Client: The target is a bacterial SnoaL-like domain-containing protein.

Its sequence is: MNAQEILTRSLELLENGDARGWCDLFHPDGVLEFPYAPPGWPNRFEGREAIWQHMQKFPEHLTVKFGEVTFYPTADENLAIGEFHGDGTATVSGLKLDQDYISVLHTDGEHITLYRDFWNPVKHMEALGGADAAAAIVQG

The starting minibinder is: SERKRELVEKAEEGLDYLSMYMGPDLKEEIERRFEAAKNGDNEEVDIAALKEVLIDAADRLVQ

Predicted structure:
């Protein structure tokens, strides 16, 4: 599969809550980065198993639907740059995670070697909800 | 007690979600505080600590 096909497949796996399948798209030494993560948040995971440890809880806490990917042409079938919208919901809080993404995906013809996942940190913070959402969870 | 047990479950679920966004130092601190309250021997103190650890974790992640 070329990089565009792998990126498309990755979004389908996340929509289906298949975190194991999503992680298996990575080369064993593959890297996941969140370049716009705020200071103090995790922003780089080296190796498929580190990525799995981070992502395994994703389907328990988030549901997502993605729109169609707009791909920007590259000279390398092993490099994809895609823009897309996602509509998400945080399971615990019910809060929305609706935003536009850019993904820069490097592959080796079979597996992801580097996934740079650019997202809006303000939207992620809004989906967490801060002290007020936490207080509502523990009322009783 | 049932009240403390229910709060442990709710706080644990909330902290599990928030942990996806915690660096290792914050995660270790929050886990330590949660376990101390979960295993404490004063229900009112432990309930307050459980609520505080969840609220504090959520607040610090959005600053």

Consultant: Every structure and binding outcome discussed here is computed rather than measured.

Client: The first candidate changes binder Leu54 to Tyr, in helix 3. What happens?

Consultant: It is predicted to bind better and becomes the current lead. Tyrosine rests against the same target residues as leucine, Ala134, Ile137 and Val138, while neighbouring binder Ile55 gains contact with Val138. The broad aromatic ring may cover this nonpolar face of a target helix more fully.

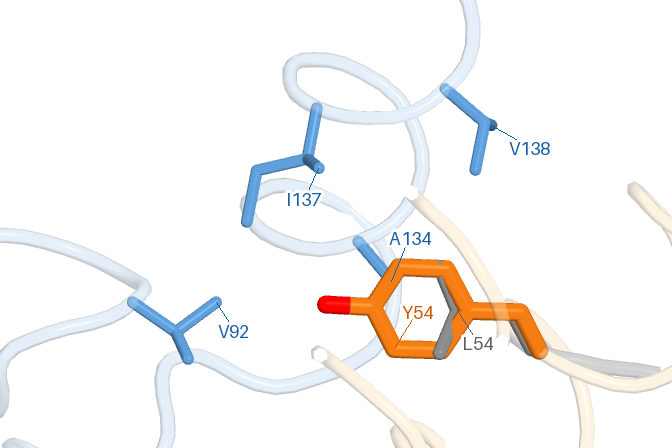
Leu54 to Tyr, with the old side chain gray, the new one orange, and target Val92, Ala134, Ile137 and Val138 blue. The close-ups each come from a single predicted structure, whose polar contacts are dashed; the text follows the consensus of the predictions, so the two can differ.

Client: What about binder Tyr21 to Val, in helix 1?

Consultant: That replacement is expected to reduce affinity sharply, so Tyr21 stays. Its ring lies against target Trp41 and Leu128, whereas with valine no reliable bound arrangement emerges. A short, branched side chain probably cannot span those hydrophobic partners.

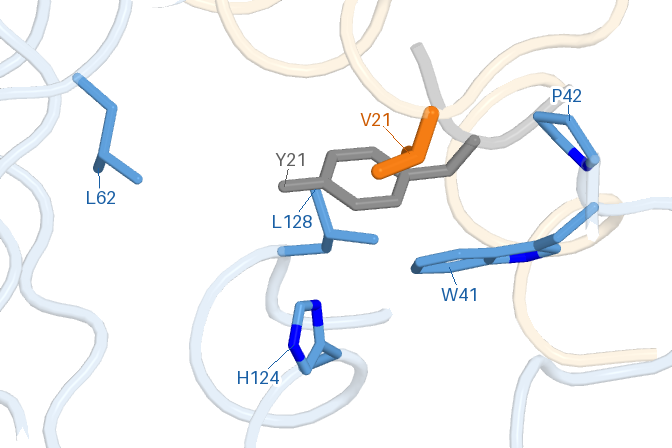
Tyr21 to Val, with target Trp41, Pro42, Leu62, His124 and Leu128.

Client: Suppose the binder takes both Glu13 to Lys in helix 1 and Val62 to Thr in helix 3.

Consultant: The predicted effect is positive, and both enter the current lead. Glu13 sits against target Val92, while lysine only grazes Val92 and His61. Threonine, similar to valine in shape but carrying a hydroxyl, keeps the contacts with target Met125, Leu128 and Gly130. Binder Leu61 loses its contact with target Leu128. None of this clearly explains the gain, and neither replacement can be credited alone.

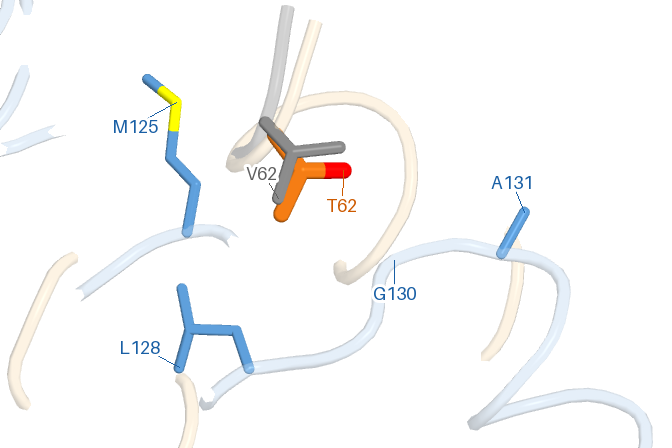
Val62 to Thr, with target Met125, Leu128, Gly130 and Ala131.

Client: How does Gly23 to Leu fare, in the binder loop after helix 1?

Consultant: The modelled interface deteriorates severely, and glycine is kept. Gly23 forms a hydrogen bond with target Gly40, backbone to backbone, but the leucine candidate cannot be placed with confidence. Glycine allows backbone angles and close approaches that other residues resist, which this loop may need.

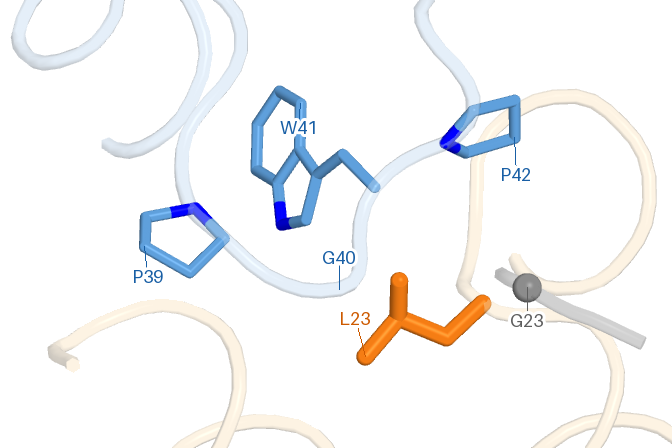
Gly23 to Leu, overlaid on the current lead's pose, with target Pro39, Gly40, Trp41 and Pro42.

Client: And binder Tyr17 to Phe, in helix 1, together with Tyr54 to Leu?

Consultant: This candidate is predicted to bind worse, so both tyrosines remain. Phenylalanine still meets target His61, Ala90 and Leu128, and leucine still meets Ala134, Ile137 and Val138. Binder Ile55 loses target Val138, although binder Lys10 and Leu61 pick up target Ile137 and Leu128, respectively. Removing the ring at 54 could be the cost, but this pair cannot establish that.

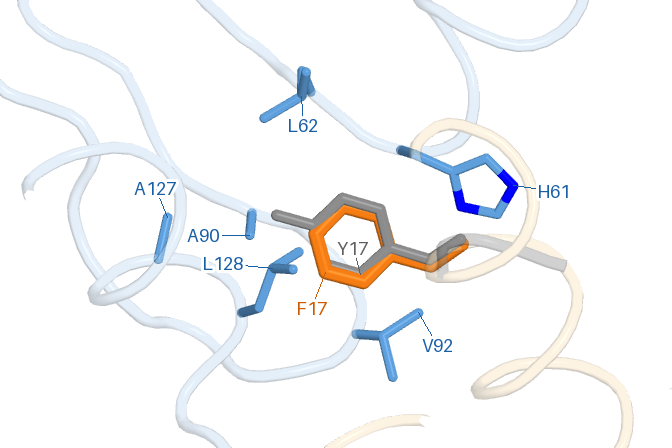
Tyr17 to Phe, with target His61, Leu62, Ala90, Val92, Ala127 and Leu128.

Client: What comes of pairing Leu18 to Ile in binder helix 1 with Ala58 to Thr in helix 3?

Consultant: The predicted effect is strongly negative, and neither is adopted. Position 18 still touches target Leu128, and 58 still touches Gly130. Binder Ile55 loses target Ala131, while binder Leu61 settles against target Trp41 and Leu128. Both new side chains branch next to the backbone, which may strain the helices or crowd a close fit, though their separate effects are unknown.

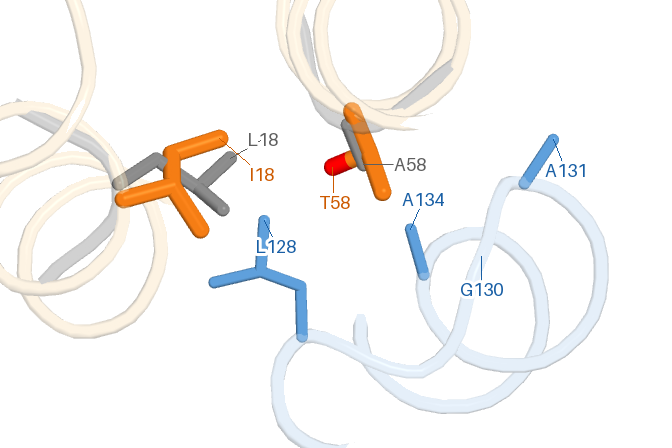
Ala58 to Thr and Leu18 to Ile, with target Leu128, Gly130, Ala131 and Ala134.

Client: What does binder Tyr17 to Phe do by itself?

Consultant: Predicted binding is essentially unchanged, and the current lead keeps tyrosine. Phenylalanine preserves the contacts with target His61, Ala90 and Leu128 and adds Leu62. The hydroxyl therefore seems dispensable, which points to Tyr54 to Leu as the liability in the earlier pair.

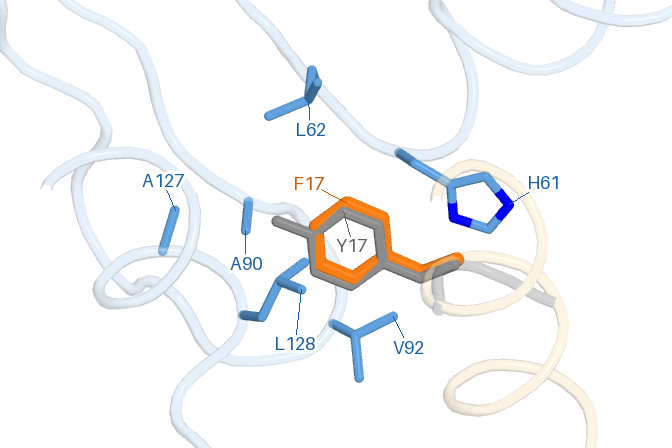
Tyr17 to Phe, among target His61, Leu62, Ala90, Val92, Ala127 and Leu128.

Client: How about binder Leu7 to Glu, early in helix 1?

Consultant: It is expected to reduce affinity greatly, so it is set aside. Leucine leans on target Val138, while glutamate only skims Val138, Gln139 and Gly140. Binder Lys10 and Leu61 gain contacts, but binder Ile55 and Asp59 both lose target Ala131, and Ile55 also loses Val138. A charge probably suits this nonpolar spot poorly, and the disturbance seems to extend to helix 3.

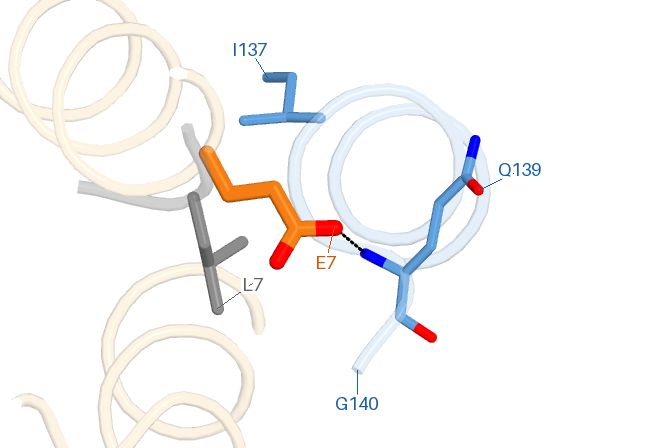
Leu7 to Glu, with the earlier binder overlaid on the new pose, beside target Ile137, Gln139 and Gly140.

Client: What follows from binder Asp59 to Ser, in helix 3?

Consultant: The predicted effect is neutral, and Asp59 stays. Aspartate rests on target Ala131, which the shorter serine hardly reaches. Neither the negative charge nor that contact appears to contribute much.

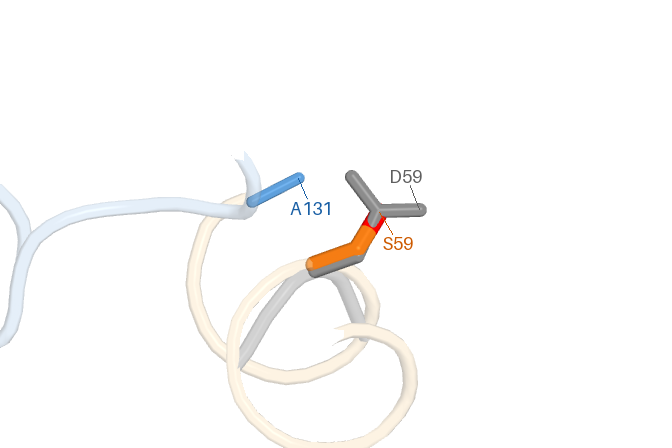
Asp59 to Ser, with target Ala131.

Client: And binder Tyr54 to Leu on its own?

Consultant: That candidate is predicted to bind much worse, so Tyr54 is retained. Leucine now only brushes target Ala134, Ile137 and Val138. Along helix 3, binder Ile55, Asp59 and Thr62 lose target Val138, Ala131 and Gly130, respectively. New contacts, including a hydrogen bond from binder Tyr17 to the backbone of target Ala127, do not compensate. The ring seems to help seat the whole helix, though why the penalty is milder alongside Phe17 is unclear.

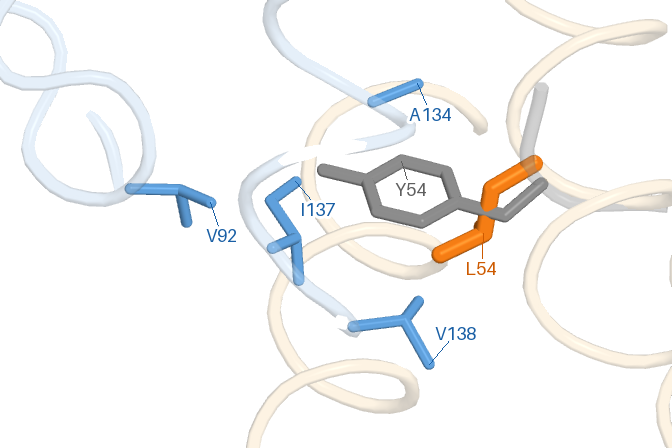
Tyr54 to Leu, with target Val92, Ala134, Ile137 and Val138.

Client: What is the result of binder Tyr21 to Met?

Consultant: The modelled interface deteriorates, and tyrosine stays. Methionine reaches the same target residues, Trp41 and Leu128, and binder Tyr17 gains a hydrogen bond to the target Ala127 backbone. The loss is smaller than with valine, suggesting that a long hydrophobic chain does part of the job while tyrosine's flat ring or hydroxyl supplies the rest.

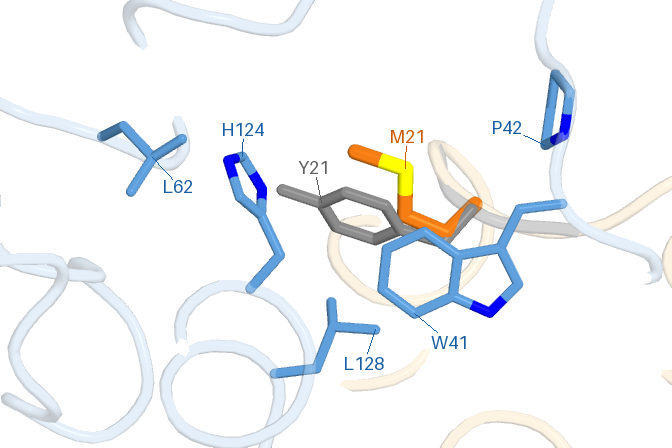
Tyr21 to Met, with target Trp41, Pro42, Leu62, His124 and Leu128.

Client: How does binder Ala48 to Glu, in helix 3, compare?

Consultant: Expected affinity is about the same, and the current lead keeps alanine. Neither residue makes lasting contact with the target, so the added charge presumably sits clear of the interface.

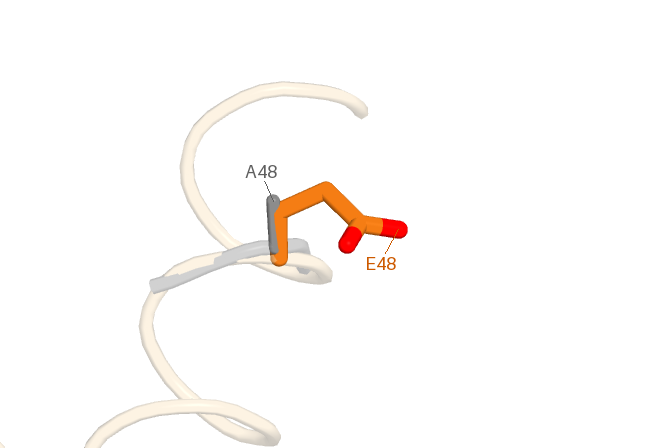
Ala48 to Glu, with no target residue near enough to be drawn.

Client: What about binder Leu61 to Tyr, near the end of helix 3?

Consultant: The predicted effect is strongly negative, so leucine remains. Leu61 makes a backbone hydrogen bond with target Trp41, and the tyrosine candidate has no dependable bound structure. Tyrosine has the same backbone groups, so the likely difficulty is fitting its larger side chain at such close range.

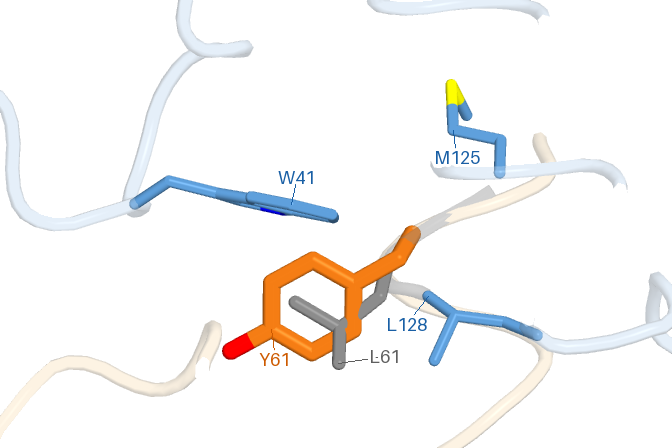
Leu61 to Tyr, with target Trp41, Met125 and Leu128.

Client: And binder Leu7 to Ile?

Consultant: This replacement is expected to enhance affinity, and it joins the current lead. Isoleucine touches target Val138 more lightly than leucine does. Binder Lys10 gains target Ile137, while binder Ile55 loses Val138. Both shifts also occur with glutamate, so the contacts do not explain the gain. Taken together, the replacements suggest that position 7 prefers a nonpolar side chain and is sensitive to its shape.

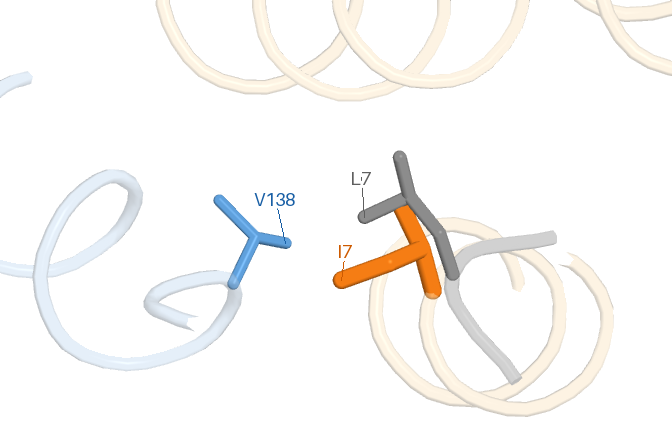
Leu7 to Ile, with target Val138.

Client: Suppose the binder combines Leu18 to Arg with Tyr54 to Asn.

Consultant: It is predicted to bind far worse, and neither is carried forward. In the current lead, Leu18 meets target Leu128 and Tyr54 covers target Ala134, Ile137 and Val138. This candidate yields no trustworthy placement. Charged or polar groups probably match those hydrophobic surfaces poorly, but the loss cannot be divided between them.

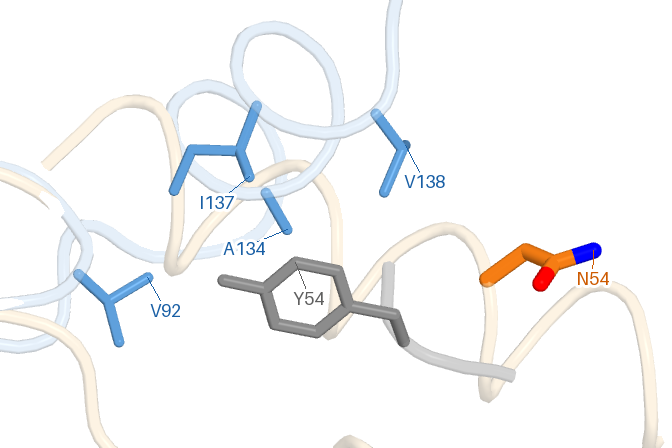
Tyr54 to Asn, overlaid on the current lead's pose, with target Val92, Ala134, Ile137 and Val138.

Client: What does binder Gly23 to Leu do now that Ile7 is present?

Consultant: The modelled interface again deteriorates severely, so Gly23 stays. Glycine's backbone bond to target Gly40 gives way to an uncertain binding arrangement. The repeated result supports the idea that this loop needs glycine's small size or flexibility.

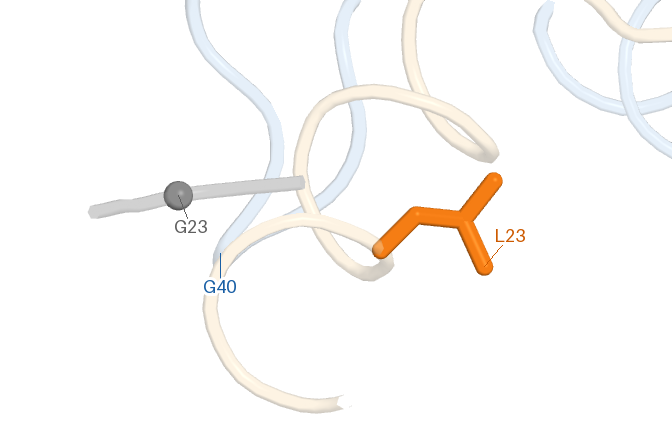
Gly23 to Leu, overlaid on the current lead's pose, with target Gly40.

Client: How does binder Asp59 to Trp fare?

Consultant: It is expected to reduce affinity sharply, and aspartate is kept. Asp59 lies against target Ala131, but with tryptophan no convincing complex emerges. Since serine is tolerated, excess bulk is a likelier cause than the missing charge.

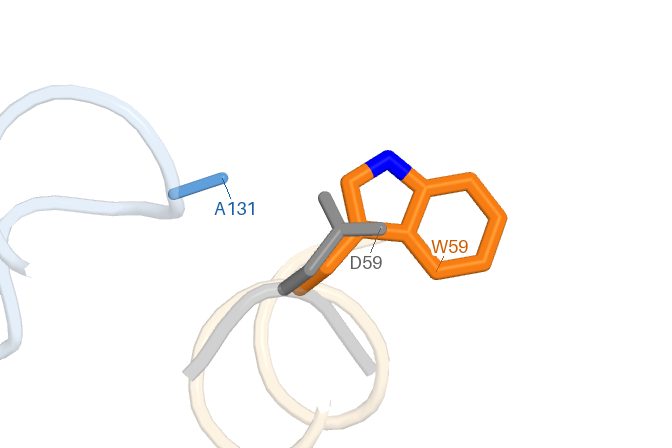
Asp59 to Trp, with target Ala131.

Client: Which design comes out best overall?

Consultant: The one carrying Leu7 to Ile, Glu13 to Lys, Leu54 to Tyr and Val62 to Thr. It is predicted to bind far better than the start, and its interface is modelled with confidence.

Its sequence is: SERKREIVEKAEKGLDYLSMYMGPDLKEEIERRFEAAKNGDNEEVDIAALKEVYIDAADRLTQ

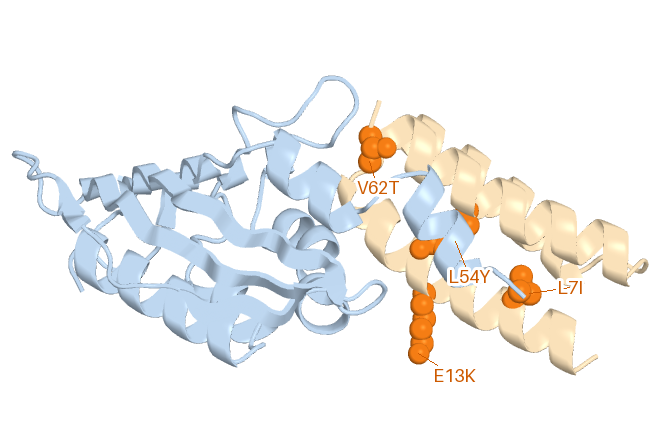
The whole final complex, with the target pale blue, the binder pale orange and side chains that differ from the start as orange spheres.

Client: So what does this target want from a binder?

Consultant: The predictions favor hydrophobic coverage with close backbone contacts alongside. Binder Tyr54 covers target Ala134, Ile137 and Val138, and binder Tyr21 meets target Trp41 and Leu128 while hydrogen bonding to His124. Tyrosine is preferred over every alternative tried at both sites. Binder position 17 accepts tyrosine or phenylalanine, and 7 does best with isoleucine. Binder Gly23 and Leu61 are worth keeping for their backbone bonds with target Gly40 and Trp41.

The model also places binder Leu18, Ala58 and Thr62 around target Leu128 and Gly130, though these change only in pairs. Binder Asp16 forms a salt bridge with target Lys57, binder Met20 meets target Phe58, and binder Ile55 meets target Ala131, Ala134 and Ala135, all without alternatives tried.

The predictions disfavor smaller, nonaromatic side chains at binder positions 21 and 54, negative charge at 7, and added bulk at 23, 59 or 61.